Scientist: The target is a STAS/SEC14 domain-containing protein from Chloroflexota: MKPITLTDNEYIVVEYLPDRKCIRHEIRKPIGGQVLRDALNSGTEALKKYGACKWISDDRKNGELSAEDREWGFNDWNRRTIEAGWKYWALVVPEAIIAAGSMIPTINMLYELGLRVMVFSTAEEAFAWLEKMQA

The starting nanobody is: QVQLQESGGGLVQAGGSLRLSCAASGSGVGSAIMGWYRQAPGKEREFVAAIRWNGITSYRDSVKGRFTISRDNAKNTVYLQMNSLKPEDTAVYYCAAALFTAGSLKTYWGQGTQVTVSS

The predicted pose of the binder on its target:
């Protein structure tokens, strides 16, 4: 089945992938503010609409989020998205971020509380991992 | 930024109890997953317990039934009640606050508090 486009602009594409029952986004260049929030919210609504629990975030081309955007994500978006059914998060980031290892404690804490996160340097690995995850 | 202040460590005999506290302040603390890690000399830092903003908890298997994590959201304070302590629980205990959003995973650490369990 063809992907269902939820958001598509110069900064980001957000899609629902029916064959994989997965939300996918790919950041094309550094994004923030209302453009970011509208895109992420479209994915959250699609989790609810399609009863999905998997999300792949291709963030390799993003910049550092502003403090305001991080606060919005921490205080609003993450709770709503978990409540929408989010269970598996494949995060695609530059290799240097993976090598730093700074995400591991957070990943471990999220795992223990029901959100399974894995970090990859390629989209292909992220999709392969999500295919093994059960709803 | 999140700041974490631990307290409550000390020296205790095997079989004893201690209660650790972690006062958190800063942006996002109300939505953070709070928890405790520990590190013994020459070992990697290891997960002990975590608690979500809605009270859901998780524990390392070796501390289940002995340790209890709790959270006072009004004070943004997390507690670790440690009962039936054993010498192998000796470590520096670190409070951790995990914040996450799309594309951003951030862990904030306290300075650590020493727990020493003598036989």
């Amino acid at each position: 089945m063809k992907p269902i486009t939820l958001t598509d602009n110069e900064y980001i594409v957000v899609e629902y992938l029916p064959d994989r029952k997965c939300i996918r986004h790919e950041i094309r260049k550094p994004i923030g503010g209302q453009v970011l929030r509208d895109a992420l919210n479209s994915g959250t609504e699609a989790l609810k609409k399609y009863g999905a629990c998997k999300w792949i975030s291709d963030d390799r081309k993003n910049g550092e989020l502003s403090a305001e955007d991080r606060e919005w994500g921490f205080n609003d978006w993450n709770r709503r998205t978990i409540e929408a059914g989010w269970k598996y998060w494949a995060l695609v980031v530059p290799e240097a971020i993976i090598a730093a290892g700074s995400m591991i404690p957070t990943i471990n804490m999220l795992y223990e509380l029901g959100l399974r996160v894995m970090v990859f340097s390629t989209a292909e690995e992220a999709f392969a991992w999500l295919e093994k995850m059960q709803a | 930024q999140v700041q974490l202040q631990e307290s409550g460590g000390g020296l205790v005999q095997a079989g004893g109890s201690l209660r650790l506290s972690c006062a958190a302040s800063g942006s996002g603390v109300g939505s953070a997953i709070m928890g405790w890690y520990r590190q013994a000399p020459g070992k990697e830092r290891e997960f002990v317990a975590a608690i979500r903003w809605n009270g859901i908890t998780s524990y390392r298997d070796s501390v289940k039934g002995r340790f209890t994590i709790s959270r006072d959201n009004a004070k943004n304070t997390v507690y670790l009640q440690m009962n039936s302590l054993k010498p192998e629980d000796t470590a520096v205990y670190y409070c951790a606050a995990a914040l996450f959003t799309a594309g951003s995973l951030k862990t904030y650490w306290g300075q650590g508090t020493q727990v020493t369990v003598s036989s």

Colleague: All structures and effects here come from comparing computed predictions, not from measurements.

Scientist: Numbering sequentially along each chain, how would you classify I33->P with M34->L in the binder's CDR1: enhancing, neutral or detrimental?

Colleague: Enhancing for predicted affinity, so this becomes the baseline. Proline keeps isoleucine's contacts with target M109 and L113 but drops L110, while residue 34 only grazes M109 either way. Proline may stiffen the loop, though neither substitution is tested alone.

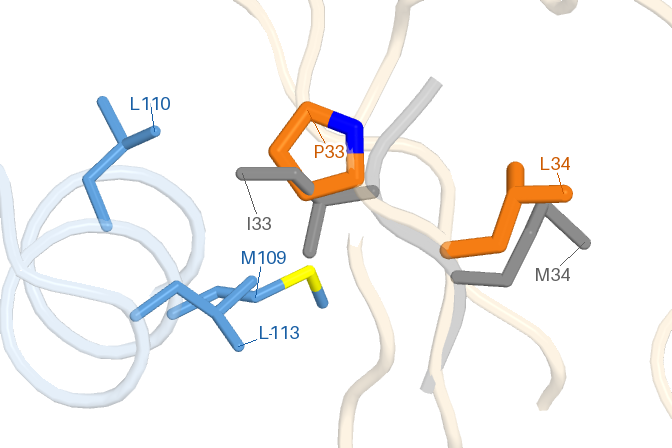
I33->P and M34->L beside target M109, L110 and L113, with old side chains gray, new ones orange and target residues blue. Dashes in these pictures mark polar contacts in a single prediction; the discussion ignores those that don't recur across predictions.

Scientist: What's the likely effect of F100->I in CDR3?

Colleague: A predicted loss in binding, so phenylalanine stays. It lies against target N78, W86, W89 and L110, with a backbone hydrogen bond to N78. Isoleucine cannot be placed reliably, leaving the cause uncertain.

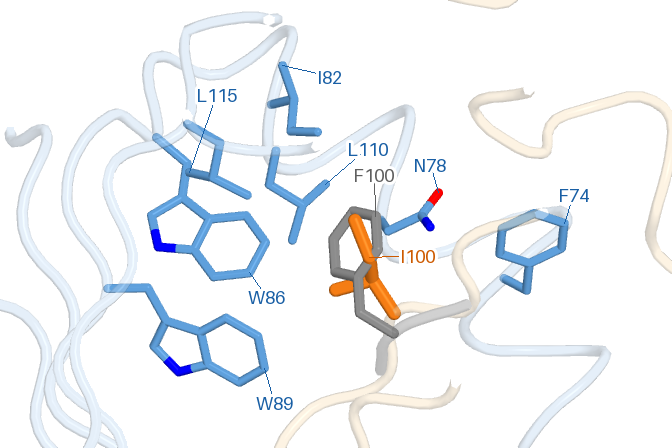
F100->I among target N78, W86, W89 and L110.

Scientist: Suppose S58->G is introduced into CDR2. What happens?

Colleague: Binding is expected to improve, and glycine is carried forward. Serine's hydrogen bond to target E112 disappears, while binder F47 gains contact with target M109. Removing the side chain may let neighbors settle differently, but the contacts offer no clear explanation.

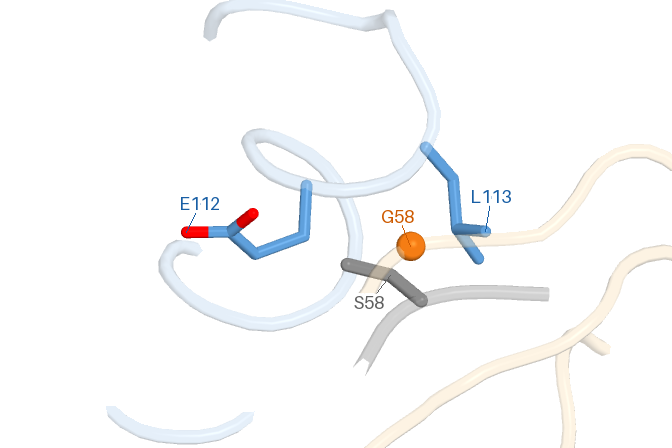
S58->G near target E112 and L113.

Scientist: Is T101->A in CDR3 enhancing, neutral or detrimental?

Colleague: Enhancing, by prediction, and it joins the baseline. Alanine retains threonine's contacts with target R70 and F74 and loses G73. Nothing new forms to account for the gain.

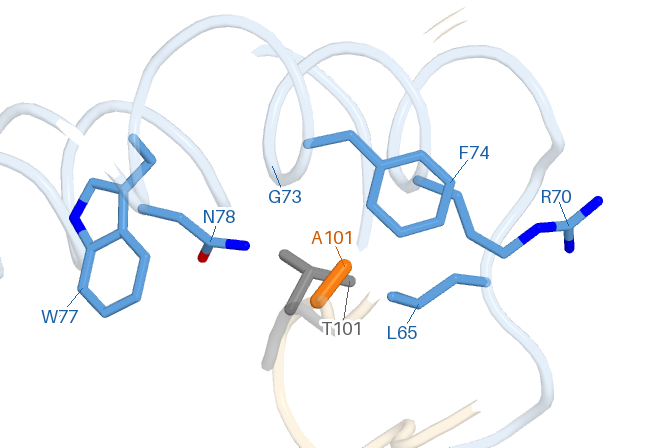
T101->A beside target R70, G73 and F74.

Scientist: What should I expect from S27->I in CDR1 with L99->I in CDR3?

Colleague: Weaker predicted binding, so neither is kept. Binder S27 touches target E71 and hydrogen-bonds to N75; isoleucine trades both for target F74, which residue 99 meets either way. Losing the polar link may contribute.

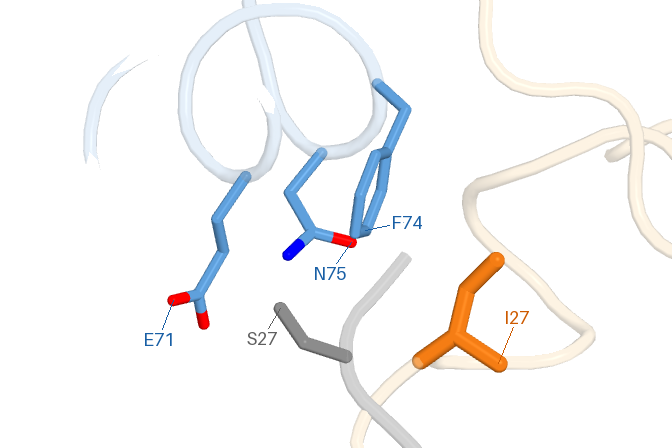
S27->I near target E71, F74 and N75.

Scientist: Suppose CDR3 takes A102->N and L105->Q?

Colleague: Little change is predicted, and the baseline stands. Residue 102 exchanges target L65 for L40, W77 and a hydrogen bond to S57. Residue 105 gains a hydrogen bond to target T106 but leaves W89, L91 and I107. New polar bonds may offset lost hydrophobic packing.

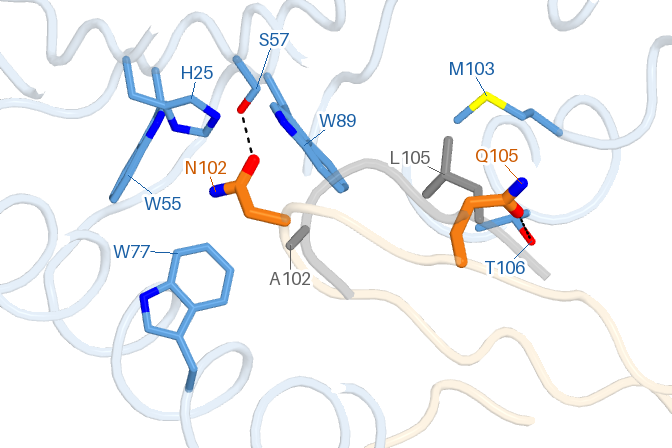
A102->N and L105->Q among target S57, W77, W89, M103 and T106.

Scientist: How would you classify W53->R in CDR2 with F100->M?

Colleague: Strongly detrimental in the prediction, so both are dropped. Tryptophan rests against target R79 and I82, whereas arginine finds no stable partner, perhaps repelled by R79. Methionine preserves most of phenylalanine's contacts, losing target L115. That points toward position 53 without isolating it.

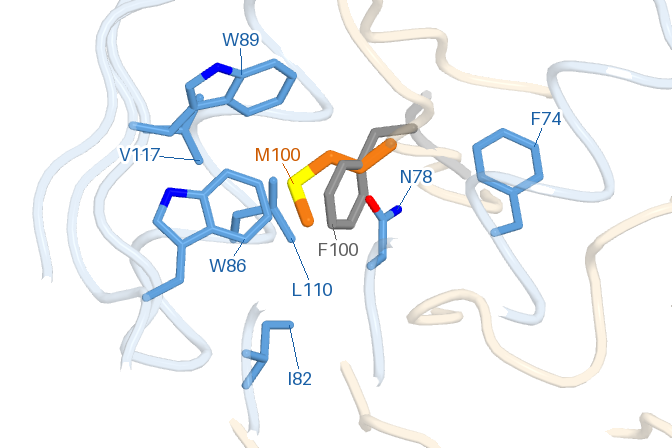
F100->M among target N78, W86, W89 and L110.

Scientist: What's the likely effect of I51->L in CDR2 with T107->Q in CDR3?

Colleague: A loss in computed binding, leaving the baseline unchanged. Residue 51 still skims target L113, and residue 107 keeps its contact with target P105 and hydrogen bonds to T106. Packing shifts elsewhere, but doesn't clearly explain the result.

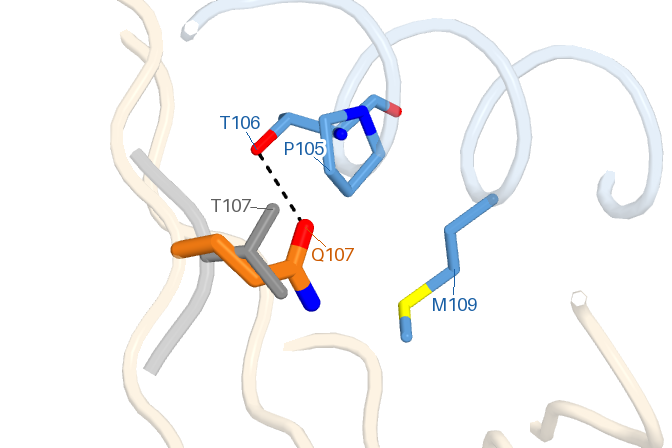
T107->Q beside target P105, T106 and M109.

Scientist: What happens if G103->N and K106->Y enter CDR3?

Colleague: Predicted binding improves, making this candidate the baseline. Asparagine lies against target D59, replacing glycine's backbone hydrogen bond. Tyrosine keeps lysine's backbone bond to target T106 and adds contacts with R70 and F74. An aromatic ring plausibly suits those neighbors better than a positive charge, although either substitution could be responsible.

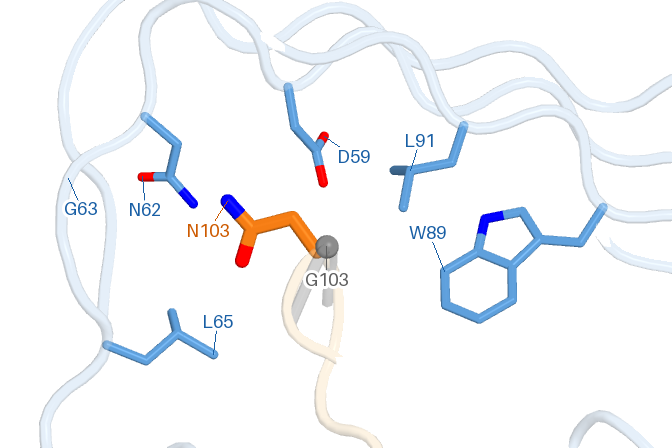
G103->N near target D59, N62 and L65.

Scientist: Is P33->F, with R52->V in CDR2, enhancing, neutral or detrimental?

Colleague: Highly detrimental to modelled affinity, so neither stays. Phenylalanine adds target I82 and L110 to proline's contacts, and valine, like arginine, touches target L113. The contacts don't explain the drop; altered loop shape is one possibility.

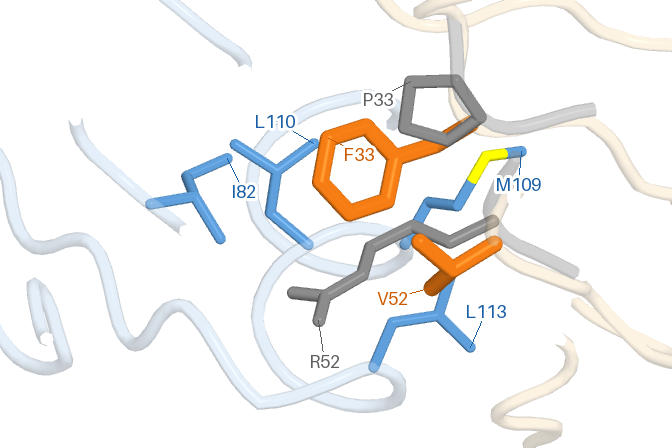
P33->F and R52->V beside target I82, M109, L110 and L113.

Scientist: What's likely from P33->I with I56->F in CDR2?

Colleague: A predicted loss, and the baseline holds. Phenylalanine engages target L113 more fully, while residue 33 keeps L113 but loses M109. This fits a preference for proline, though the second substitution clouds the comparison.

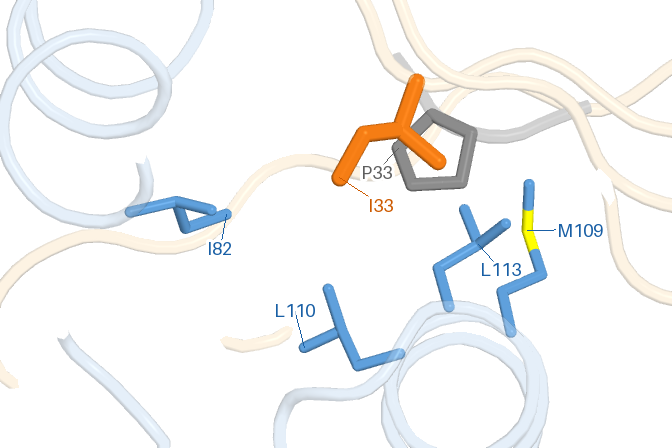
P33->I near target I82, M109, L110 and L113.

Scientist: Suppose N103->L is introduced alone?

Colleague: Binding is expected to weaken greatly, so asparagine remains. Leucine still touches target D59 and adds I27 and L65, while binder A101 loses target R70 and F74. A greasy side chain beside a charged aspartate may be costly, or may displace the loop.

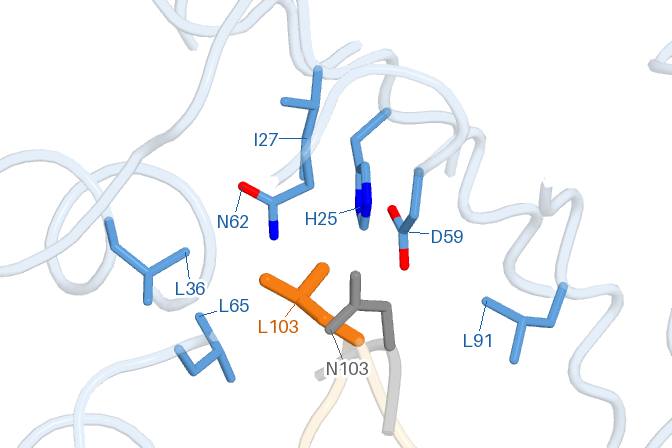
N103->L among target I27, D59, N62 and L65.

Scientist: How would you classify P33->L with T57->Q in CDR2?

Colleague: Detrimental, as modelled, and both are set aside. Leucine adds target L110, and residue 57 stays at the fringe of target E112 and L113. Binder S27 and G28 lose their respective links to target E71 and N75, suggesting that CDR1 shifts.

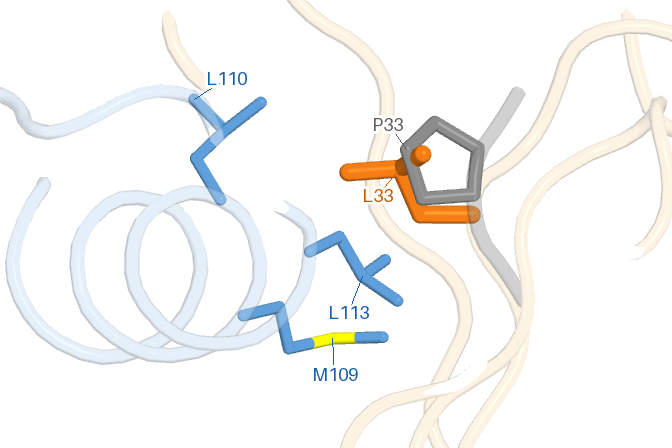
P33->L beside target M109, L110 and L113.

Scientist: What's the likely effect of N103->V with L105->G?

Colleague: A large predicted loss, so the baseline stays. Valine keeps target D59 and adds L65, again putting a nonpolar group beside the acid. Glycine gives up leucine's packing against target W89, M103 and T106. Both could hurt.

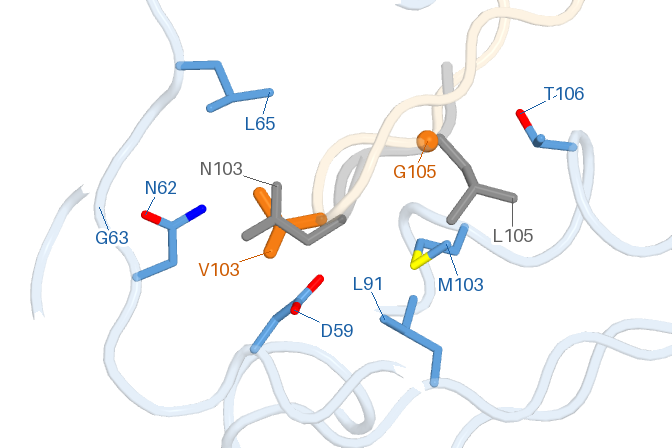
N103->V and L105->G near target D59, L65, M103 and T106.

Scientist: Suppose CDR3 receives F100->N and A101->M. What happens?

Colleague: Computed binding improves, and both are kept. Asparagine loses target W86 but retains W89, L110 and the backbone bond to N78, adding a side-chain hydrogen bond there. Methionine leaves target R70, keeps F74 and reaches L65, W72, G73 and W77. Its flexible chain plausibly fills that largely hydrophobic patch, though the credit can't be divided.

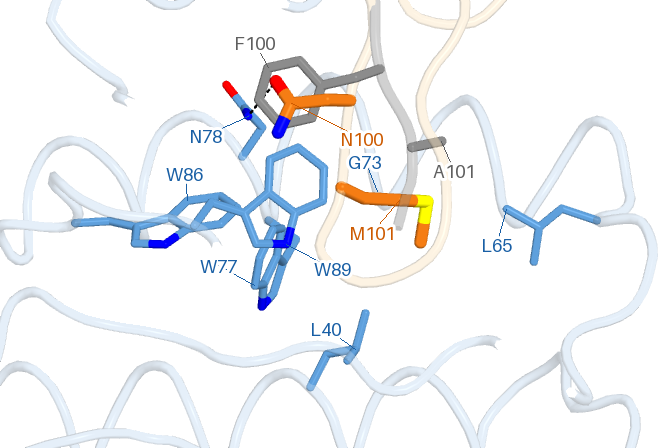
F100->N and A101->M among target L65, G73, W77, N78 and W89.

Scientist: Which candidate is best overall?

Colleague: That last one, predicted to bind far better than the start. It carries I33->P, M34->L, S58->G, F100->N, T101->M, G103->N and K106->Y: QVQLQESGGGLVQAGGSLRLSCAASGSGVGSAPLGWYRQAPGKEREFVAAIRWNGITGYRDSVKGRFTISRDNAKNTVYLQMNSLKPEDTAVYYCAAALNMANSLYTYWGQGTQVTVSS

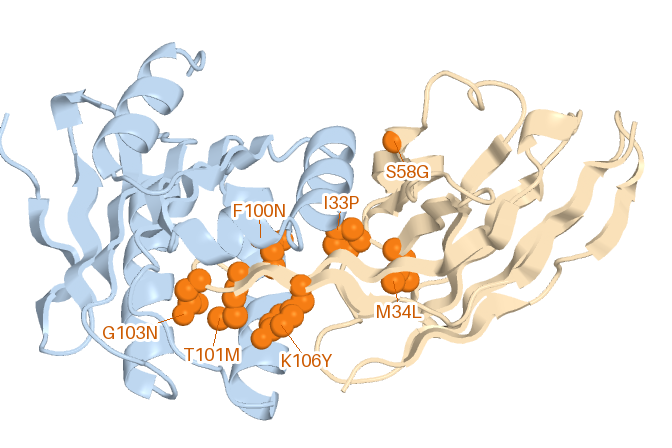
The final complex, with the target pale blue, the binder pale orange and side chains differing from the start as orange spheres.

Scientist: What does this target want from a binder?

Colleague: The predictions favor a CDR3 that combines hydrophobic packing with well-placed polar groups. Binder M101 meets target L65, F74 and W77, binder L105 covers target W89 and M103, and binder Y106 lies against target F74. Binder N100, N103 and T107 hydrogen-bond to target N78, N62 and T106, respectively.

Outside CDR3, they favor aromatic W53 against target R79 and I82, glycine at 58, and compact proline at 33. That proline joins binder Y37, F47, A50 and R52 along the target helix bearing M109 and L113.

They disfavor leucine at 103 and isoleucine at 100. On the less certain evidence of paired substitutions, they also disfavor larger hydrophobic residues at 33, arginine at 53, valine at 103 and glycine at 105. Extra contacts alone don't ensure better predicted binding.